# Reshaping a nanobody against an NTF2 family protein

The nanobody in this study covered a mixed surface of loops, strands and a short stretch of helix on a nuclear transport factor 2 family protein from Flavobacterium. Acidic and amide side chains lay there alongside aromatic and aliphatic ones. Nothing was measured at the bench: every structure and outcome here is a computer prediction.

Target sequence: MKIIIKFRFPMSNTIPRTHQDVILQAEIELLKALTNNDKELLEKVIHEDIVYTNENGETFIGRNKLQINDMKVMNITFLEILEREINIFNNVAIVNTLEKRDGTFLGIAFKANYRVTRTWKFYGKRWLLIAASTVLI

Starting nanobody: QVKLEESGGGLVQAGRSLRLSCAASEHAFSASYMGWFRQAPGKERESVAVIRRIRGITSYADSVKGRFTISRDNAKKTLYLQMNSLKPEDTAVYYCAALSGYSEENFSWGQGTQVTVSS

The predicted pose of the binder on its target:
């Protein structure tokens, strides 16, 4: 499991993070917000004009069009990263993961693996998620 | 217009089988998911089975796994629920639904068909 970031912790506790460490922290925050249904945190990490394509090939444009917090329809209760690749292009990062997701769909329990591509962009203070797509494996 | 019409319900002895059908308009049948739901008297509506249009992946409530089979016939635009080994606790009104996205506002429902299972 690779969602835990380790920091070196000496007395001069300002050890610089790599660009990959910053993106990994953003990924951890996003995945925690998804599994906790934390709407406030999601609004802080997802760009308002995000483009999202789900596992059914349906595309949603805009944060207010995302249906990731409708617990009656979809409720992700566990998420494990099996593979992660991070590619950084200046102020843009593209993350590809293989993810195991457990939860309920319309009250029916399911477990599934997804190949996910997420695109992050730096906006001066924070990296924001601007695009994501998922493929059921 | 989105239209869903269930048929095939009725009174049946425990241990026997029924097959429900849901005739769907082209628009309803093109939904990302279709499913069967049921509501027993005095209870909330619950999911029974769901099938995805793409790749035909099915999912079932634990209470019906191994007994019920959901399927679709693309040529007839019809959704089916084969219900085997019926139990009195399967007694309910069964609804067909067409489900787009993950929001209930995008769901379309049929009128329901009664299934009554006697011992």
């Amino acid at each position: 499991m690779k969602i835990i970031i380790k920091f070196r912790f000496p007395m001069s506790n300002t050890i610089p993070r790599t660009h990959q460490d910053v993106i990994l922290q953003a990924e951890i925050e996003l995945l925690k917000a998804l599994t906790n249904n934390d709407k406030e945190l999601l609004e802080k990490v997802i760009h308002e004009d995000i483009v999202y394509t789900n596992e059914n090939g349906e595309t949603f444009i805009g944060r207010n069009k995302l249906q990731i917090n409708d617990m009656k329809v979809m409720n992700i209760t566990f998420l494990e990263i099996l593979e992660r690749e991070i590619n950084i292009f200046n102020n843009v990062a593209i993350v590809n993961t293989l993810e195991k997701r457990d939860g309920t769909f319309l009250g029916i329990a399911f477990k599934a693996n997804y190949r996910v591509t997420r695109t992050w962009k730096f906006y001066g203070k924070r990296w924001l998620l601007i695009a994501a797509s998922t493929v059921l494996i | 217009q989105v239209k869903l019409e269930e048929s095939g319900g009725g009174l049946v002895q425990a241990g026997r089988s029924l097959r429900l059908s849901c005739a769907a308009s082209e628009h309803a049948f093109s939904a990302s998911y279709m499913g069967w739901f049921r509501q027993a008297p005095g209870k909330e509506r619950e999911s029974v089975a769901v099938i995805r249009r793409i790749r035909g992946i099915t999912s079932y409530a634990d209470s019906v796994k191994g007994r019920f089979t959901i399927s679709r016939d693309n040529a007839k635009k019809t959704l089916y629920l084969q219900m085997n080994s019926l139990k009195p606790e399967d007694t309910a009104v069964y609804y067909c639904a067409a489900l787009s996205g993950y929001s209930e506002e995008n769901f379309s429902w049929g009128q329901g068909t009664q299934v009554t299972v006697s011992s």

Residues are numbered sequentially along each chain, without an antibody numbering scheme, and edits always refer to the binder. Each candidate was built on the reference, the best design up to that point, and compared with it.

## The three binding loops

In the starting design, CDR1 met target N56, E58 and F105, while CDR2 touched target N56, F105 and L136. CDR3 reached target E58, Q67, V73, M74, F105 and L106, and framework residue S47 lay against target L106 and I108.

Following Y33→N + L99→F + G101→K + Y102→R, the binder was predicted to hold the target less tightly. No reliable pose emerged, so the new contacts could not be read. Binder Y33 had hydrogen-bonded to target N56, and both Y33 and Y102 had rested on target F105. Removing these rings together may have cost too much packing.

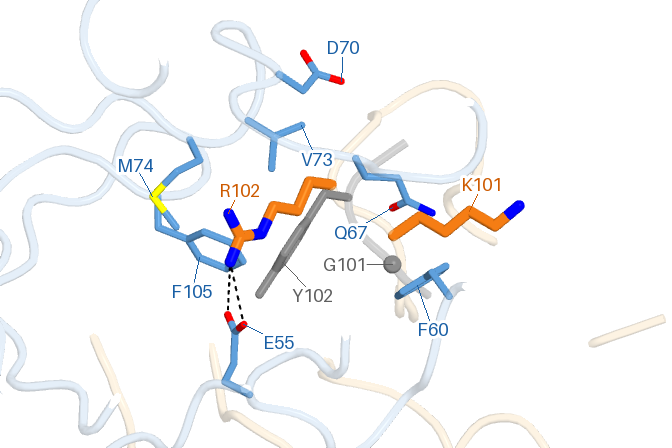
Y102→R and G101→K near target Q67, V73 and F105, with old side chains in gray, new ones in orange and target residues in blue. These views use one predicted model apiece and draw its polar contacts as dashes; some don't hold up in repeat predictions, and the text doesn't count them.

When R52→H + G101→T was applied, modelled contact with the target weakened, again without a dependable pose. Binder R52 had only grazed the target, whereas the backbone of G101 had hydrogen-bonded to target E58. Glycine permits backbone shapes that branched threonine resists, which may have mattered.

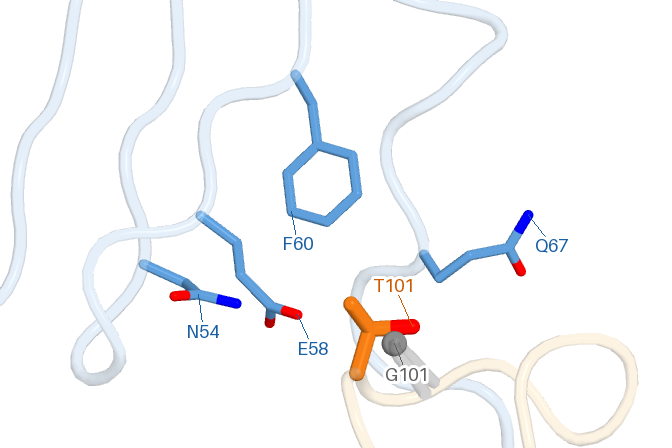
G101→T with target E58, F60 and Q67.

The summary for R52→N + E104→Y was a large predicted improvement, and this candidate became the reference. Both old side chains had made only glancing contact. In CDR2, N52 now hydrogen-bonded to target N56. In CDR3, Y104 packed against target K72 and bonded through its backbone to target D70. A short amide suits a polar partner, and a ring can lie along lysine's hydrocarbon stem, so either edit could have helped.

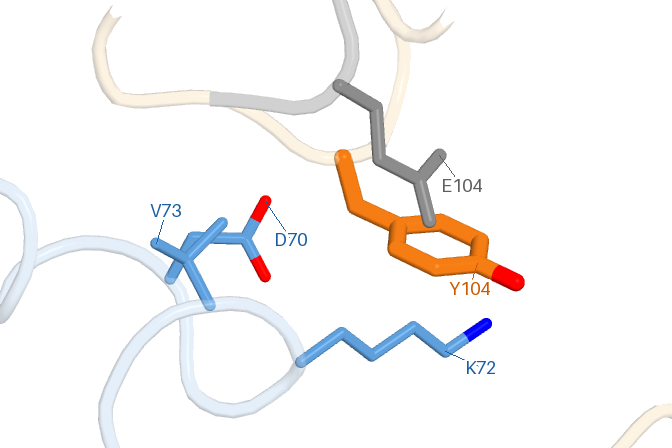
E104→Y with target D70, K72 and V73.

## CDR3 beside target D70, K72 and L106

When S32→A + Y104→L was introduced, the computed complex was much weaker. Binder A32 touched target N56 but lacked the serine's hydrogen bond to target E58. L104 kept the backbone bond to target D70 and packed on K72 and V73, while binder Y102 lost target F60. These modest changes did not clearly explain so large a drop.

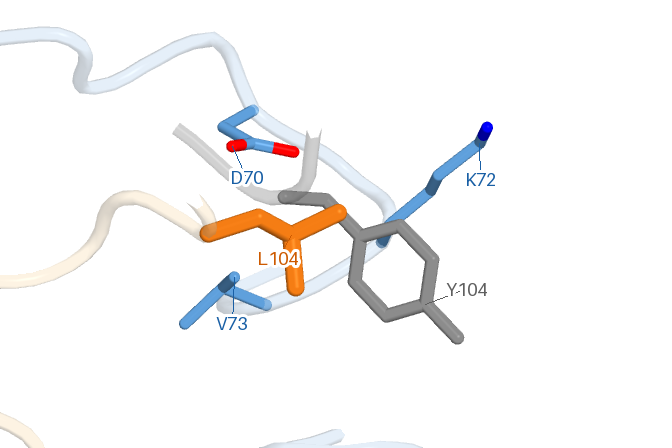
Y104→L with target D70, K72 and V73.

The flag on G101→S + S103→D + Y104→V + E105→P was a large predicted affinity loss. The pose shifted: binder V104 left target D70 and K72 for L66 and Q67, and binder P105 settled on target V73 and M74. S101 bonded to target E55 and D103 formed a salt bridge with target R101, but binder Y33 lost its bond to target N56. The new contacts apparently could not replace the old arrangement.

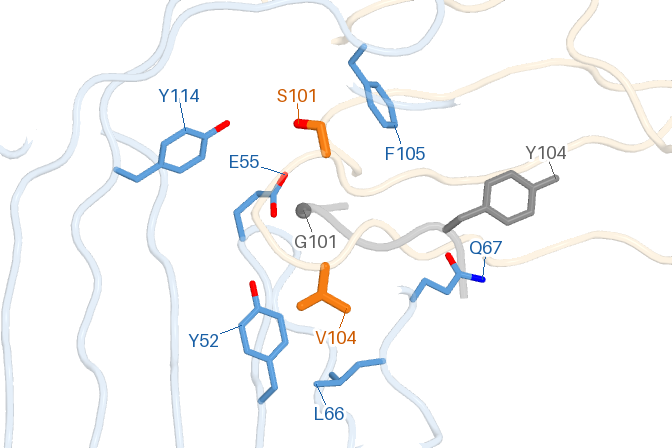
Y104→V and G101→S with target E55, L66, Q67 and F105, the old binder laid onto the new pose.

Following A28→L + F107→M, the binder was expected to bind more tightly, and both edits were carried forward. Position 28 in CDR1 had no lasting target contact before or after, and binder M107 only brushed target L106, where the phenylalanine had packed. The gains appeared in CDR2: I54 packed on target N56 and E58, and R55 bonded to the backbone of target E55. Any benefit was probably indirect.

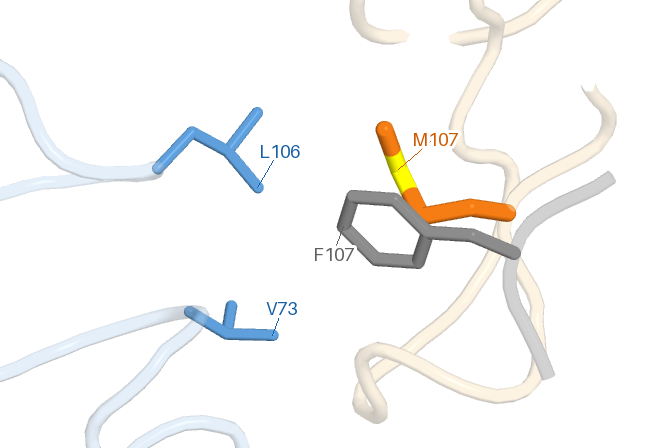
F107→M with target V73 and L106.

When N52→R + Y104→E was applied, predicted contact weakened sharply. This restored the starting residues at both positions. Binder R52 gave up the hydrogen bond to target N56, while E104 kept the backbone bond to target D70 and formed a salt bridge with K72. Exposed charge pairs often gain little over contact with water, and this one did not rescue the candidate.

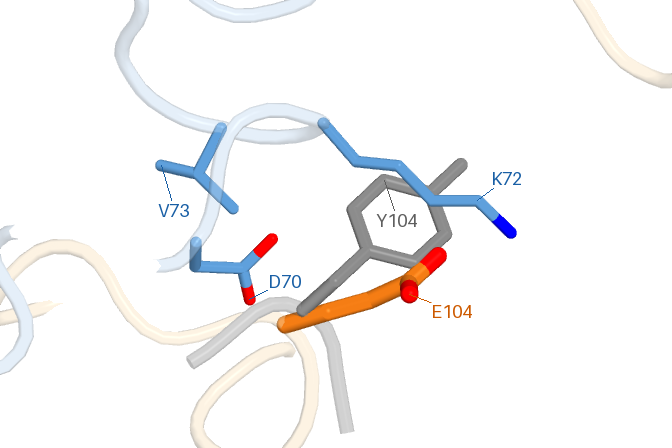
Y104→E with target D70, K72 and V73.

## The middle of CDR3 and target Q67

The summary for L99→R + G101→I + Y102→F + S103→D was a major predicted setback, with no trustworthy pose. In the reference, binder L99 packed on target L106, G101 bonded through its backbone to target Q67, and S103 bonded to target D70. Y102 lay across target F60, K65, L66 and Q67. Placing arginine by a leucine and aspartate by another aspartate may have been costly.

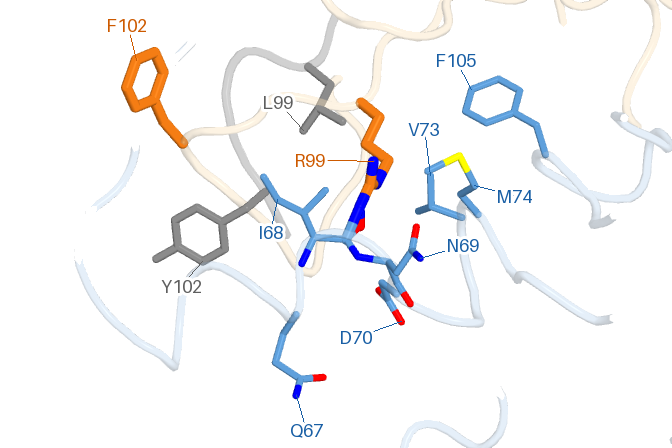
L99→R and Y102→F with target Q67, D70, V73 and F105.

When I54→H + L99→I + G101→Y + S103→R was introduced, the modelled complex was far weaker. Binder I99 still packed on target L106, and H54 kept target N56 but lost E58. Y101 made no lasting contact, and R103 merely skimmed target D70 despite its opposite charge. Losing the hydrogen bonds of glycine and serine suggested that this stretch of loop suited small residues.

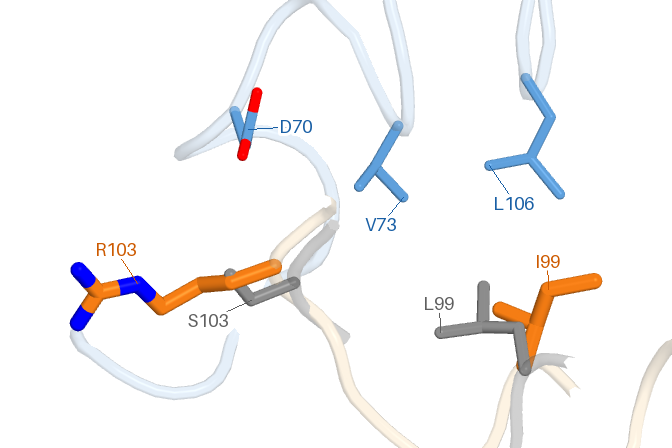
S103→R and L99→I with target D70, V73 and L106.

The flag on Y102→R + Y104→N was a steep drop in predicted affinity. Binder R102 gained a salt bridge to target E55 and a backbone bond to Q67, but left F60, K65 and L66. Binder G101 lost its own bond to target Q67. N104 kept the tyrosine's partners with a smaller surface. Polar contacts seemed a poor exchange for broad aromatic packing.

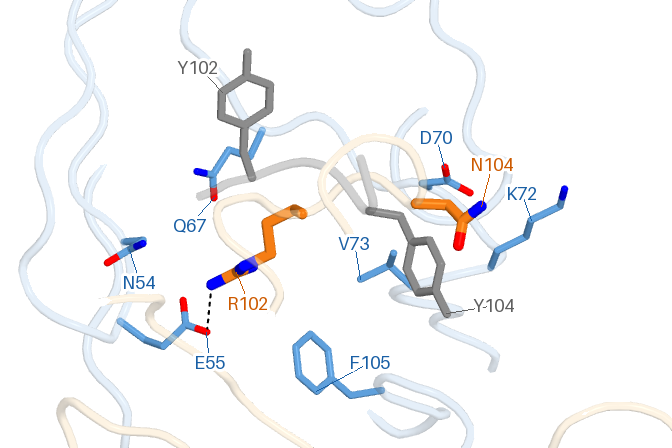
Y102→R and Y104→N with target E55, Q67, D70 and K72.

Following R55→Q + Y102→N, the binder was predicted to bind less tightly. Binder Q55 kept the bond to the backbone of target E55 but no longer packed on E55 or L136. N102 bonded to the backbones of target N64 and K65, yet lost F60 and L66. Both shorter side chains made hydrogen bonds while giving up packing, a plausible source of the loss.

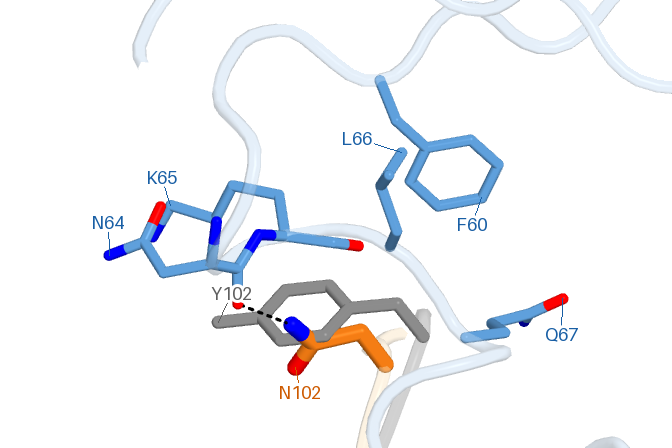
Y102→N with target F60, N64, K65, L66 and Q67.

When N52→W + S103→Y was applied, computed contact became much weaker. Binder W52 packed on target E55, F105 and L136 in place of the hydrogen bond to N56. Y103 exchanged the bond to target D70 for one to the backbone of L66, and binder I54 and R55 also lost contacts. The added bulk probably displaced interactions that had fitted better.

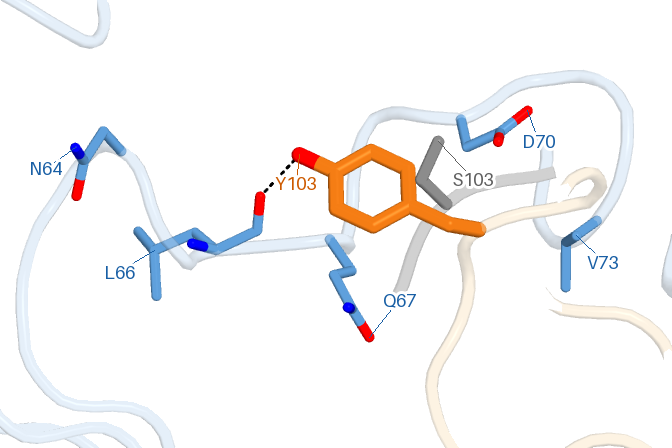
S103→Y with target L66, Q67 and D70.

## From target E55 and E58 across to K72

The summary for Y33→H + R55→G was a large predicted setback. Binder H33 bonded to target E58 instead of N56, keeping F105 but losing L106. G55 had no steady contact where arginine had reached target E55 and L136. Binder S32 and I54 lost contacts too, suggesting that CDR1 and CDR2 had loosened together.

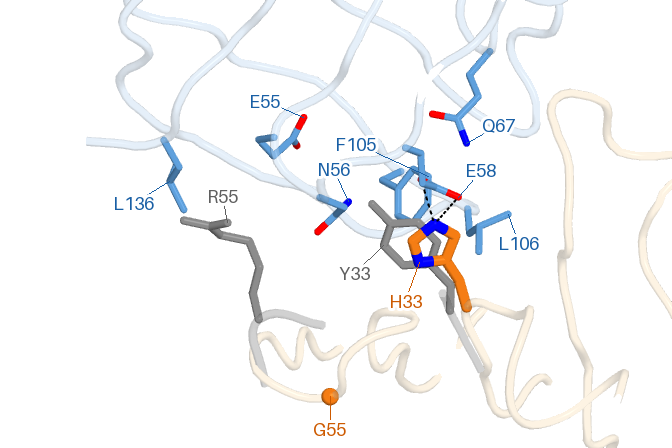
Y33→H and R55→G with target E55, N56, E58, F105, L106 and L136.

When S103→D + Y104→P was introduced, the predicted complex was considerably weaker. Binder D103 touched target Q67 and no longer bonded to D70, whose like charge may have repelled it. P104 packed on target D70 and V73 but lost K72 and the backbone bond. Proline has no backbone NH to donate, which could explain that missing bond.

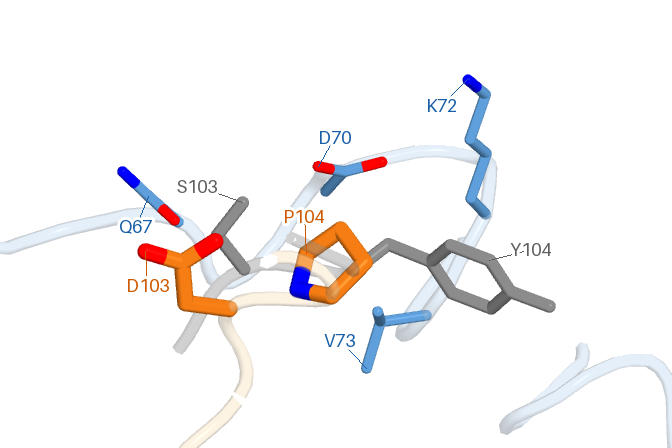
Y104→P and S103→D with target Q67, D70, K72 and V73.

The flag on I54→A + Y104→E was a large expected affinity loss. Binder A54 reached target N56 but not E58, and binder Y33 switched its hydrogen bond from target N56 to E55. E104 again formed a salt bridge with target K72. That charge pair had now accompanied heavy losses with different partner edits, pointing toward a preference for tyrosine.

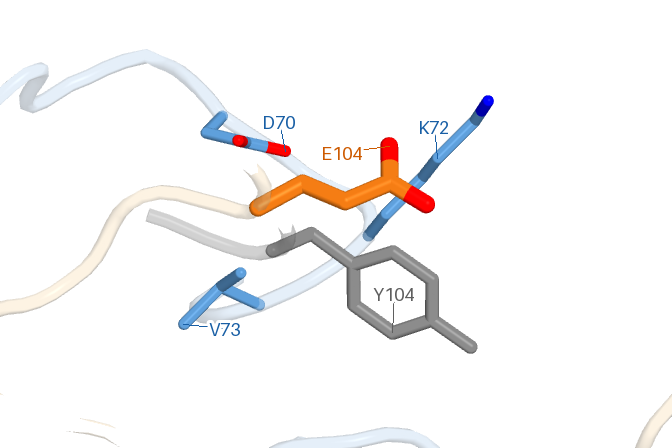
Y104→E with target D70, K72 and V73.

Following S32→A + Y33→V + N52→Q + L99→F, the binder was predicted to bind more tightly, and it became the reference. Binder A32 packed on target E58 instead of bonding to it, and V33 kept target F105 and L106 without the bond to N56. The longer Q52 bonded to target E55 while packing on N56, and F99 spanned target V73 and L106. Binder I57 also gained target L136, and Y104 gained L106. Fuller hydrophobic coverage may have outweighed the lost bonds. S32→A and L99→F had each appeared in losing candidates, a reminder that a combination's outcome cannot be assigned to one edit.

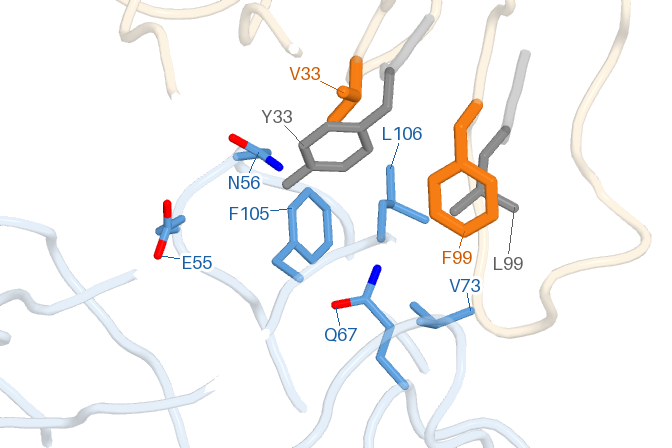
Y33→V and L99→F with target N56, V73, F105 and L106.

When R55→Y + I57→F + S59→V + Y104→L was applied, modelled contact weakened greatly, and no pose was reliable. Binder R55 had bonded to the backbone of target L136, I57 had packed on that residue, and S59 had grazed target I108. Y104 had touched target D70, K72 and L106. New rings in CDR2 may have crowded the site, though the cause remained uncertain.

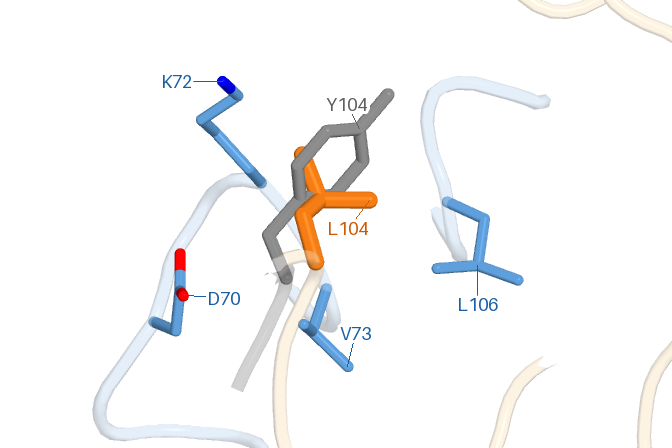
Y104→L with target D70, K72, V73 and L106, the variant laid onto the earlier design's pose.

## What this target wants

The best design overall carried A28→L + S32→A + Y33→V + R52→Q + L99→F + E104→Y + F107→M. It was predicted to be far better than the start, with a confidently modelled interface.

Final nanobody: QVKLEESGGGLVQAGRSLRLSCAASEHLFSAAVMGWFRQAPGKERESVAVIQRIRGITSYADSVKGRFTISRDNAKKTLYLQMNSLKPEDTAVYYCAAFSGYSYENMSWGQGTQVTVSS

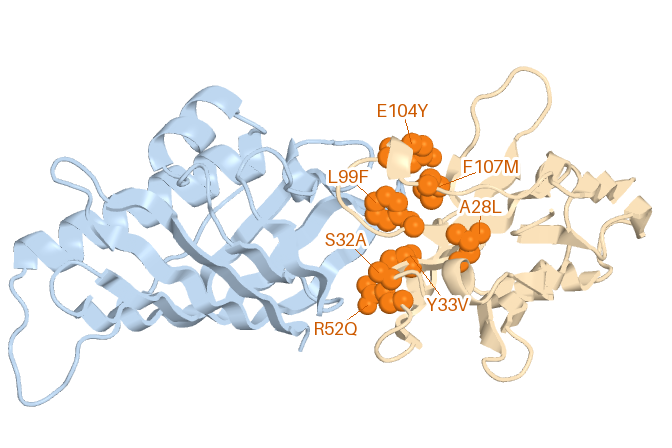
The final complex, with the target in pale blue, the binder in pale orange and side chains that differ from the start as orange spheres.

The predictions favored hydrophobic cover for target V73, F105 and L106, supplied by binder V33, F99 and M107, with S47 and V50 beside target I108. They favored tyrosine at binder 102, across target F60 and K65 to Q67, and at 104, against target K72. At binder 52 they favored an amide able to bond to target N56 or E55, with R55 and I57 meeting target L136. Glycine at binder 101, whose backbone bonded to target E58 and Q67, and serine at 103 were best left alone.

The predictions disfavored bulk or charge at binder 101 and 103, proline within this loop, and exchanging either CDR3 tyrosine for a salt bridge. Because edits always came in groups, these preferences remained inferences from combinations.